Target, an ankyrin repeat protein from Bacillariophyta (possibly just one domain of it): MLKWARENGCPWNEWTCRGAAESGHLEILKWARENGCPWDESTCCCAAESGHFEMLKWAHENGCPWDERTCSCASEHGHLEILKWARENGCPWNSDTIIAAEGNGQIEILKWARDNGCPSYE

Starting design, a minibinder of 92 residues: SRRERNMRIARLFFAAARSRGFAERLFEELREVSVRDAASYFLYFGRRFRRSSRERRERMRELFEALAERFREEGMEEYERYAREGLRILNQ

This is the structural model for those sequences.
Amino acid sequence: MLKWARENGCPWNEWTCRGAAESGHLEILKWARENGCPWDESTCCCAAESGHFEMLKWAHENGCPWDERTCSCASEHGHLEILKWARENGCPWNSDTIIAAEGNGQIEILKWARDNGCPSYE
Amino acid sequence: SRRERNMRIARLFFAAARSRGFAERLFEELREVSVRDAASYFLYFGRRFRRSSRERRERMRELFEALAERFREEGMEEYERYAREGLRILNQ
């Protein structure tokens, strides 16, 4: 049933929740959490990176921590709606969001982030 | 323009994670920005690729080492220092 084995055969840990978040299989993430799988900021970051909006919402609403990587990962991969939602819900951000968008041609995100007070390294 | 250069620099760093051969192009662009801007790139890309695959980390490590050496050769001590700080972060 569950196929979240890491390439290196990692034990039950944050990598299991991270893998579920990356895949977008919300029921697997729920199952992992019900069974005591720990999670950290990488779960939210992977969900944002992969564009799995409902996964990210569920994780955050159920206590998954997040940091600036959630916003910068969404930015890197062009997920503007995730970035907007994360900001509306207090996700921290810094100039990494701008650099990630610059490096990946995310022009709409650049405009939105600058218009909405994203810190700049300038 | 400054924004165009910044976009080129960021794009080149991401490209360098996918293949080798970008050190000299990045050096030429980075020497044209302030040390503060260059430091931002070194620190961000150290953090960004720290948790990437071993292959990508190795390519970024080689890139940071090459950039640090190029800045050392040009006597650009602050740029070299920040390149090595990014390398330190990458290796955490």
């Amino acid at each position: 049933m569950l196929k979240w084995a890491r390439e290196n055969g990692c034990p039950w840990n944050e990598w299991t929740c991270r893998g579920a978040a990356e895949s977008g299989h919300l029921e697997i993430l729920k199952w992992a959490r019900e069974n005591g799988c720990p999670w950290d900021e990488s779960t939210c970051c992977c969900a944002a990176e992969s564009g799995h909006f409902e996964m990210l919402k569920w994780a955050h609403e159920n206590g998954c921590p997040w940091d600036e990587r959630t916003c910068s990962c969404a930015s890197e991969h062009g997920h503007l709606e995730i970035l907007k939602w994360a900001r509306e819900n207090g996700c921290p951000w810094n100039s990494d969001t701008i650099i990630a968008a610059e490096g990946n041609g995310q022009i709409e995100i650049l405009k939105w982030a600058r218009d909405n007070g994203c810190p700049s390294y300038e | 323009s400054r924004r165009e250069r910044n976009m080129r620099i960021a794009r080149l760093f991401f490209a360098a994670a996918r293949s080798r051969g970008f050190a000299e192009r990045l050096f030429e662009e980075l020497r044209e920005v302030s040390v503060r801007d260059a430091a931002s790139y070194f620190l961000y890309f150290g953090r960004r690729f720290r948790r990437s695959s071993r292959e990508r980390r190795e390519r970024m490590r080689e890139l940071f080492e090459a950039l640090a050496e190029r800045f050392r050769e040009e006597g650009m001590e602050e740029y070299e220092r920040y390149a090595r700080e990014g390398l330190r972060i990458l290796n955490q």

The site lay mostly on the target's helices. It included the nonpolar I99 and A100, the acidic E76, D96 and E102, and the neighbouring G103 and N104, with Y121 and E122 in the loop at the end of the chain. The binder faced it with helix 1, through residues from R2 to F14, and helix 3, through residues from R36 to R48.

Nothing was measured in a lab: the structures and the effect of each replacement were computed predictions. Each candidate was made from the working design, the best one so far, and compared with it.

## Candidate 1: F14Y

F14Y, in helix 1, ranked better than the starting design. The phenylalanine had rested against the target's E76, G103 and N104. Tyrosine kept that packing and added a hydrogen bond to N104. This patch is fairly polar, so it probably suited a ring with a hydroxyl at its tip. F14Y entered the working design.

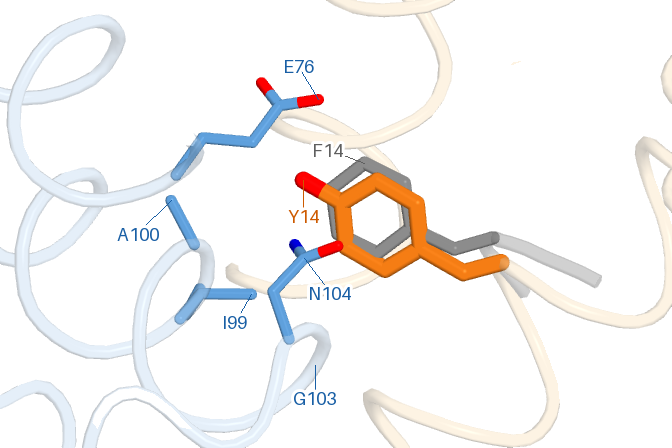
F14Y beside the target's E76, I99, A100, G103 and N104, with the old side chain in gray, the new one in orange and target residues in blue. These views use one predicted model apiece and draw its polar contacts as dashes; the description keeps to bonds found in a majority of the models.

## Candidate 2: Y44N

Y44N, in helix 3, was predicted to diminish binding greatly. The tyrosine had lain across the target's D96, I99 and A100, and with asparagine the binder could no longer be placed with confidence. A short, polar amide presumably could not cover the nonpolar surface of I99 and A100 as the ring had. Y44 stayed.

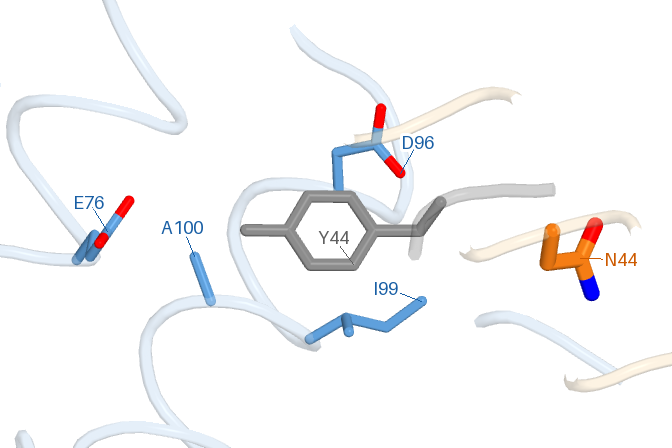
Y44N with the target's E76, D96, I99 and A100.

## Candidate 3: R25E

With R25E, in helix 2, the candidate ranked far worse. Neither arginine nor glutamate made a lasting contact with the target, so the contacts did not explain the result. Reversing the charge may have disturbed the binder's own fold or weakened its overall attraction to an acidic site. R25 was kept.

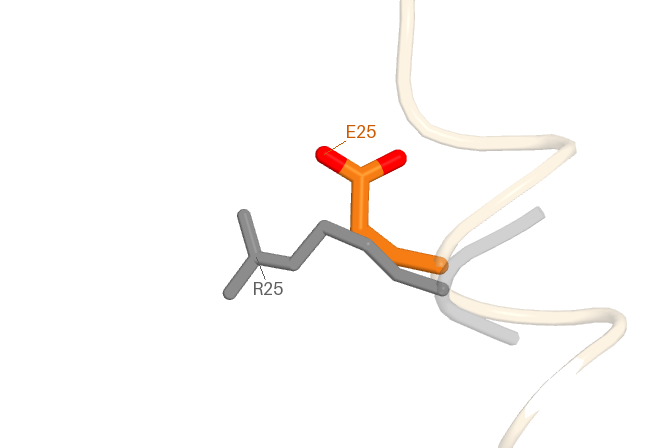
R25E, with no target residue near enough to be drawn.

## Candidate 4: D37S

A large boost in binding was predicted for D37S, in helix 3. Serine sat against the target's Y121, as aspartate had. Elsewhere, the binder's R2 gained a salt bridge to E122, and its R51 lost contact with the target's W15.

One plausible reading is that aspartate's negative charge had been unwelcome near the acidic end of the target chain, and that a neutral side chain relieved the repulsion. D37S joined F14Y in the working design.

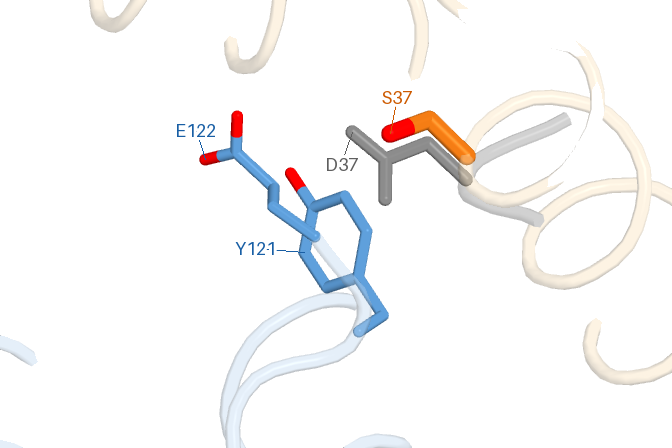
D37S next to the target's Y121 and E122.

## Candidate 5: R47Y

R47Y, in helix 3, ranked far worse than the working design. Arginine had formed a salt bridge with the target's D96, and the tyrosine variant had no reliable predicted placement. Tyrosine is large and can form hydrogen bonds, but it has no positive charge to offer an aspartate, which likely accounted for the loss. The arginine remained.

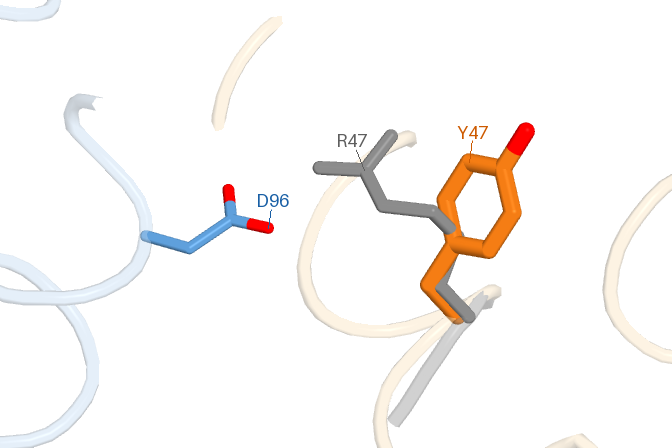
R47Y and the target's D96, with the variant laid onto the earlier design's pose.

## Candidate 6: S37K

S37K left the ranking about where it was. Lysine still leaned on the target's Y121, but the contacts nearby shifted. The binder's R3 took over from R2 as the salt-bridge partner of E122, and its N6 lost hydrogen bonds to Y121 and E122.

Since serine and lysine performed alike, the earlier gain probably came from removing aspartate more than from any special fit of serine. The working design kept S37.

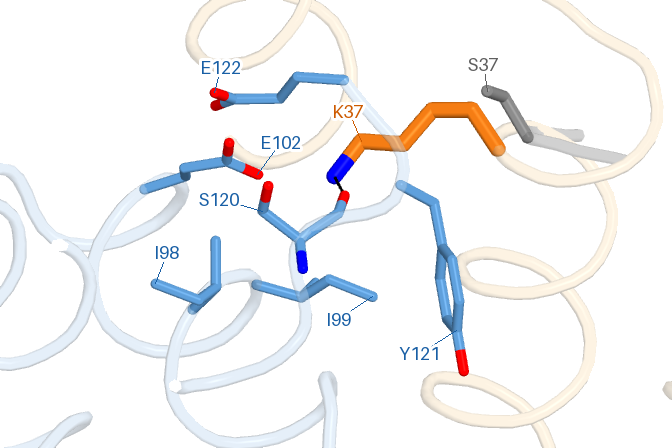
S37K among the target's I98, I99, E102, S120, Y121 and E122.

## Candidate 7: R51K

R51K, in a binder loop, made no real difference to predicted binding. The arginine had been close to the target's R18 and R69, positive against positive, whereas lysine had no persistent contact. Escaping that repulsion brought no benefit, which suggested that it had cost little. The replacement was not carried forward.

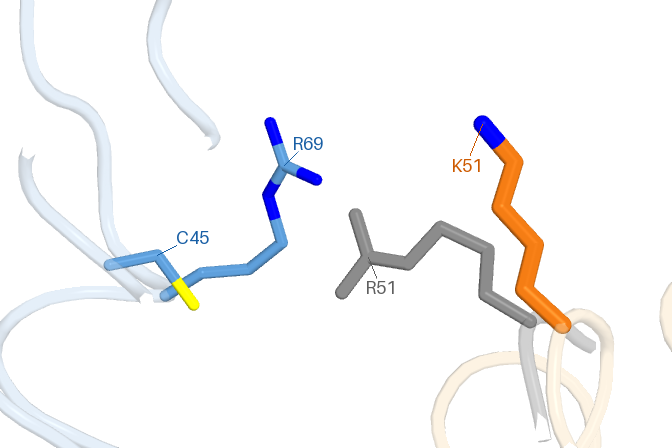
R51K near the target's C45 and R69.

## Candidate 8: Y41A

Y41A, in helix 3, was predicted to diminish binding sharply. Tyrosine had packed against the target's I99 and Y121 and formed a hydrogen bond with the latter. With alanine, the predicted arrangement of the complex became uncertain.

A methyl group likely left too much empty space between these target residues. Alanine removed both bulk and hydroxyl, however, so this candidate alone could not separate their roles. Y41 was retained.

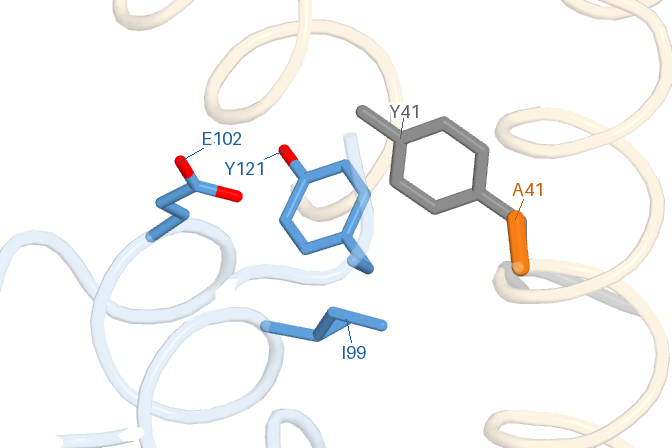
Y41A with the target's I99, E102 and Y121, the variant laid onto the earlier design's pose.

## Candidate 9: R48E

The candidate carrying R48E, in helix 3, ranked far worse. Arginine had lain against the target's E76 and formed a salt bridge with it, and glutamate put a negative charge beside that same acid.

The binder's Y14, whose hydrogen bond by then went to E76, also lost that bond and its packing there. Turning attraction into repulsion thus appeared to unsettle contacts from both binder helices. R48 stayed in place.

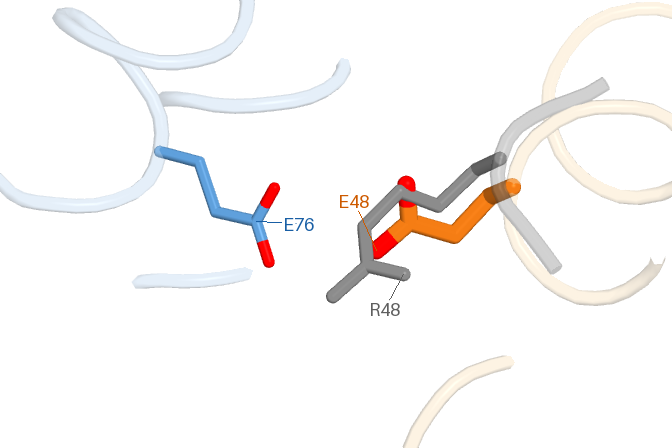
R48E facing the target's E76.

## Candidate 10: S40H

S40H, in helix 3, ranked about the same as the working design. Both serine and histidine touched the target's Y121. There was evidently room for a ring, but the larger side chain found no new partner, and S40 was kept.

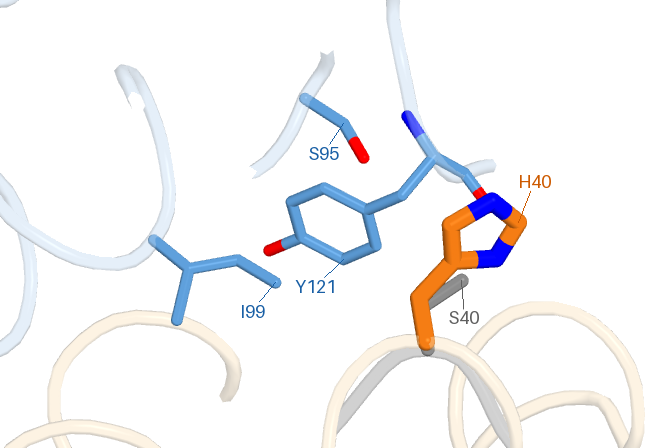
S40H beside the target's S95, I99 and Y121.

## Candidate 11: S40A

Predicted binding was essentially unchanged by S40A. Alanine maintained the contact with the target's Y121, so serine's hydroxyl seemed dispensable. With histidine also tolerated, this helix 3 position appeared to have little preference for size or polarity. The working design did not change.

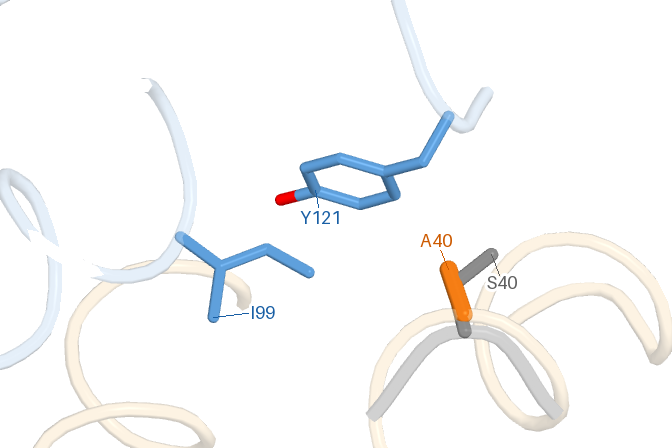
S40A beside the target's I99 and Y121.

## Candidate 12: R36Q

R36Q, in helix 3, had little effect on the ranking. In the starting design, arginine had formed hydrogen bonds with the backbone of the target's Y121 and E122. In the working design it only grazed them, and glutamine did the same. Such a marginal contact probably left little to lose along with the charge. R36 remained.

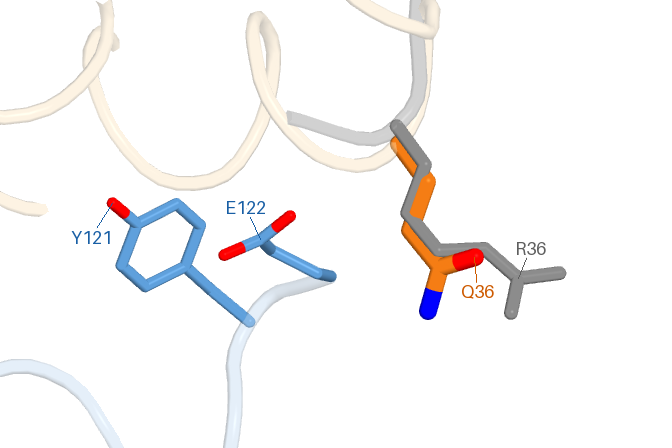
R36Q near the target's Y121 and E122.

## Candidate 13: Y41H

Y41H ranked level with the working design. Histidine preserved the packing against the target's I99 and Y121 but lacked tyrosine's hydrogen bond to Y121. Set against the alanine result, this suggested that filling the space mattered more than making the bond. The tyrosine was left in place.

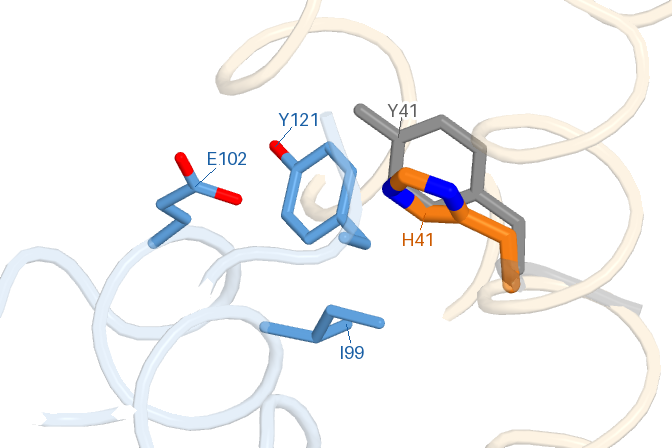
Y41H with the target's I99, E102 and Y121.

## Candidate 14: R51E

R51E was predicted neither to boost nor to diminish binding appreciably. In place of an arginine close to the target's R18 and R69, the binder's loop now had a glutamate that formed a salt bridge with R18. Meanwhile, the binder's R48 lost its packing against E76.

The gain and loss may have cancelled. As lysine had also made no difference, though, charge at this peripheral position may simply have mattered little. R51E was not adopted.

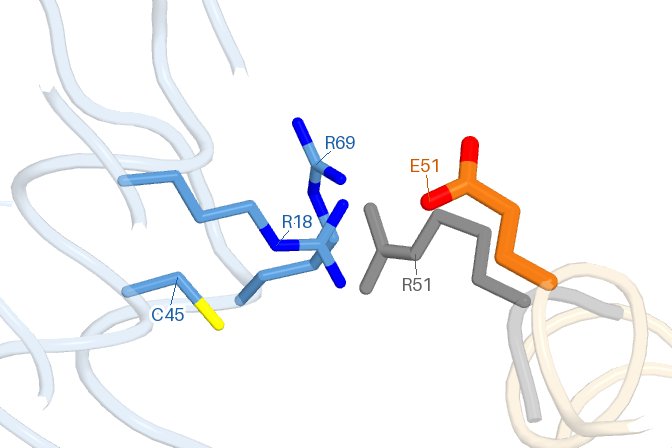
R51E near the target's R18, C45 and R69.

## Candidate 15: R11K

The ranking held steady with R11K, in helix 1. Lysine lay against the target's G103 just as arginine had. Both are long and positively charged, and the contact apparently did not depend on arginine's guanidinium group. The working design retained R11.

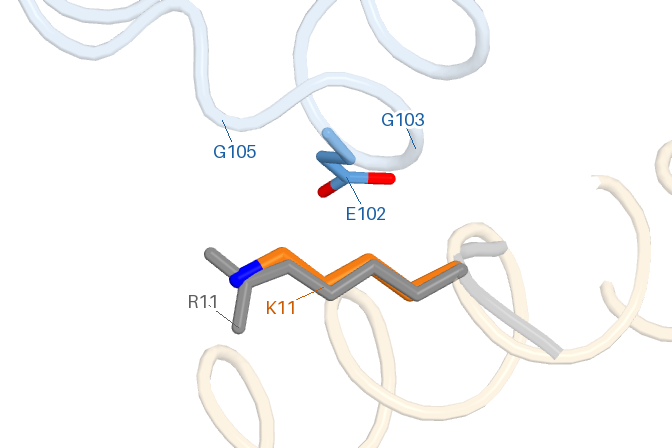
R11K alongside the target's E102, G103 and G105.

## Candidate 16: Y41F

Y41F gave much the same predicted binding as the working design. Phenylalanine packed against the target's I99 and Y121 without the hydrogen bond to Y121. Because it differs from tyrosine only by the hydroxyl, this was the cleanest evidence that the bond contributed little. Y41 stayed.

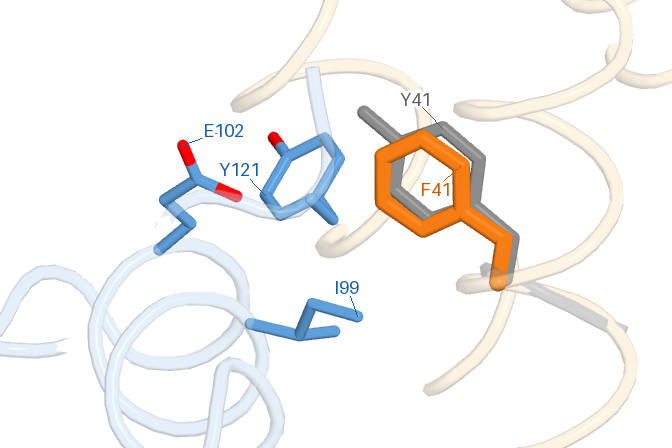
Y41F with the target's I99, E102 and Y121.

## Candidate 17: R47D

R47D ranked worse. The salt bridge to the target's D96 disappeared, and the aspartate only brushed the target's R69. The binder's R50 also came close to the like-charged R69, and its M7 lost contact with I107.

Tyrosine and aspartate both removed the positive charge and both fared worse, which supported a role for the pairing with D96. The contacts did not explain why aspartate cost less. R47 was kept.

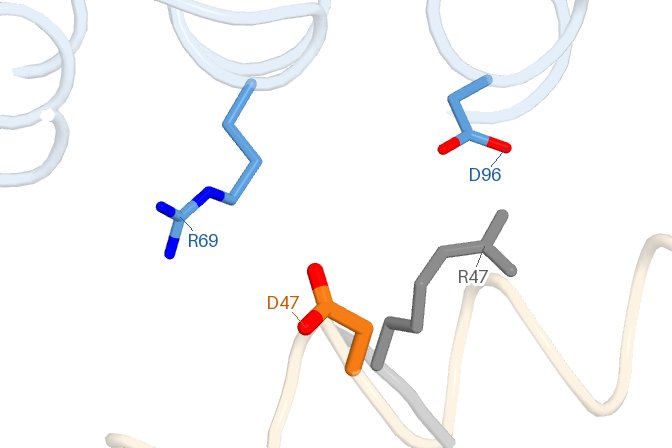
R47D with the target's R69 and D96.

## Candidate 18: R2N

For R2N, at the start of helix 1, no meaningful change in binding was predicted. Arginine had touched the target's E122 and formed a salt bridge with it, while asparagine made no stable contact. A bridge between two chain ends is probably exposed and mobile, and so worth little. It was therefore unlikely to have been the source of the gain from D37S. R2 remained.

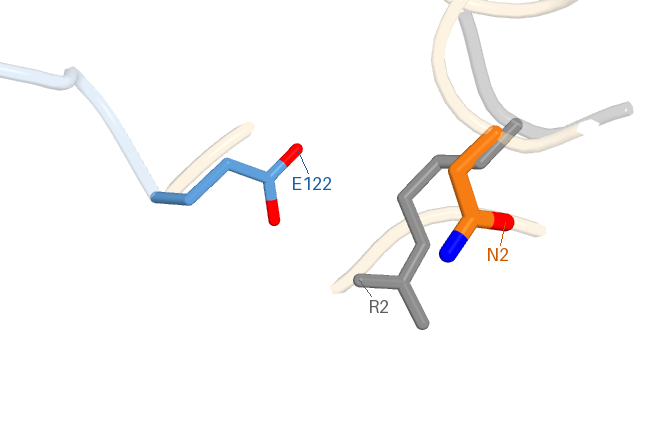
R2N near the target's E122.

## Candidate 19: Y41L

Y41L ranked on a par with the working design. Leucine kept the packing against the target's I99 and Y121, although neither it nor the binder's N6 formed a hydrogen bond with Y121. The position therefore seemed to need enough bulk to reach these residues, whether aromatic or not. The replacement was not taken up.

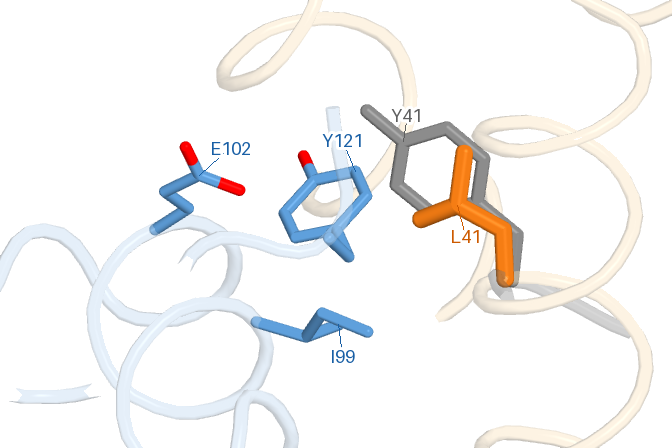
Y41L with the target's I99, E102 and Y121.

## The resulting design

The best design overall carried F14Y and D37S. It ranked far better than the starting design, and its interface was predicted with confidence.

Final sequence: SRRERNMRIARLFYAAARSRGFAERLFEELREVSVRSAASYFLYFGRRFRRSSRERRERMRELFEALAERFREEGMEEYERYAREGLRILNQ

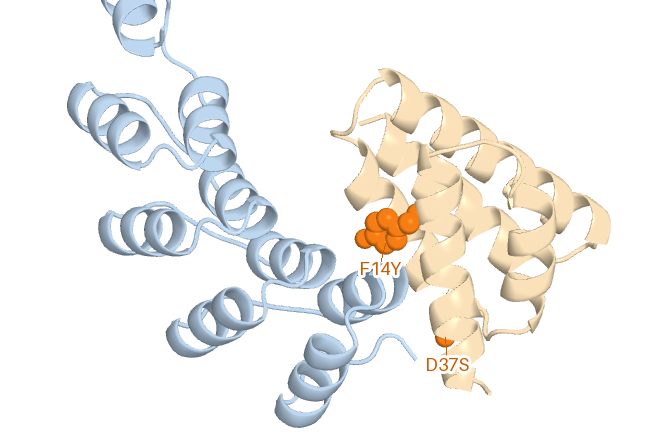
The whole final complex, with the target in pale blue, the binder in pale orange and the side chains that differ from the start as orange spheres.

## What this target wants from a binder

The predictions favored large side chains from helix 3 over the target's I99. Binder position 41, against I99 and Y121, accepted tyrosine, phenylalanine, histidine or leucine, but not alanine. At position 44, over D96, I99 and A100, tyrosine was strongly preferred to asparagine.

Beside that core, they favored arginine at binder positions 47 and 48, paired with the target's D96 and E76. In helix 1, tyrosine was preferred to phenylalanine at position 14, where its hydroxyl could reach N104 or E76. Position 37, against Y121, did equally well with serine or lysine.

The main things to avoid, by these predictions, were small side chains at binder positions 41 and 44, loss of the positive charge at 47, and the acidic residues tried at 25, 37, 47 and 48. Positions 2, 11, 36, 40 and 51 tolerated the replacements tested. Covering the target's nonpolar patch and matching the charges of E76 and D96 appeared to matter more than salt bridges at the edge of the site.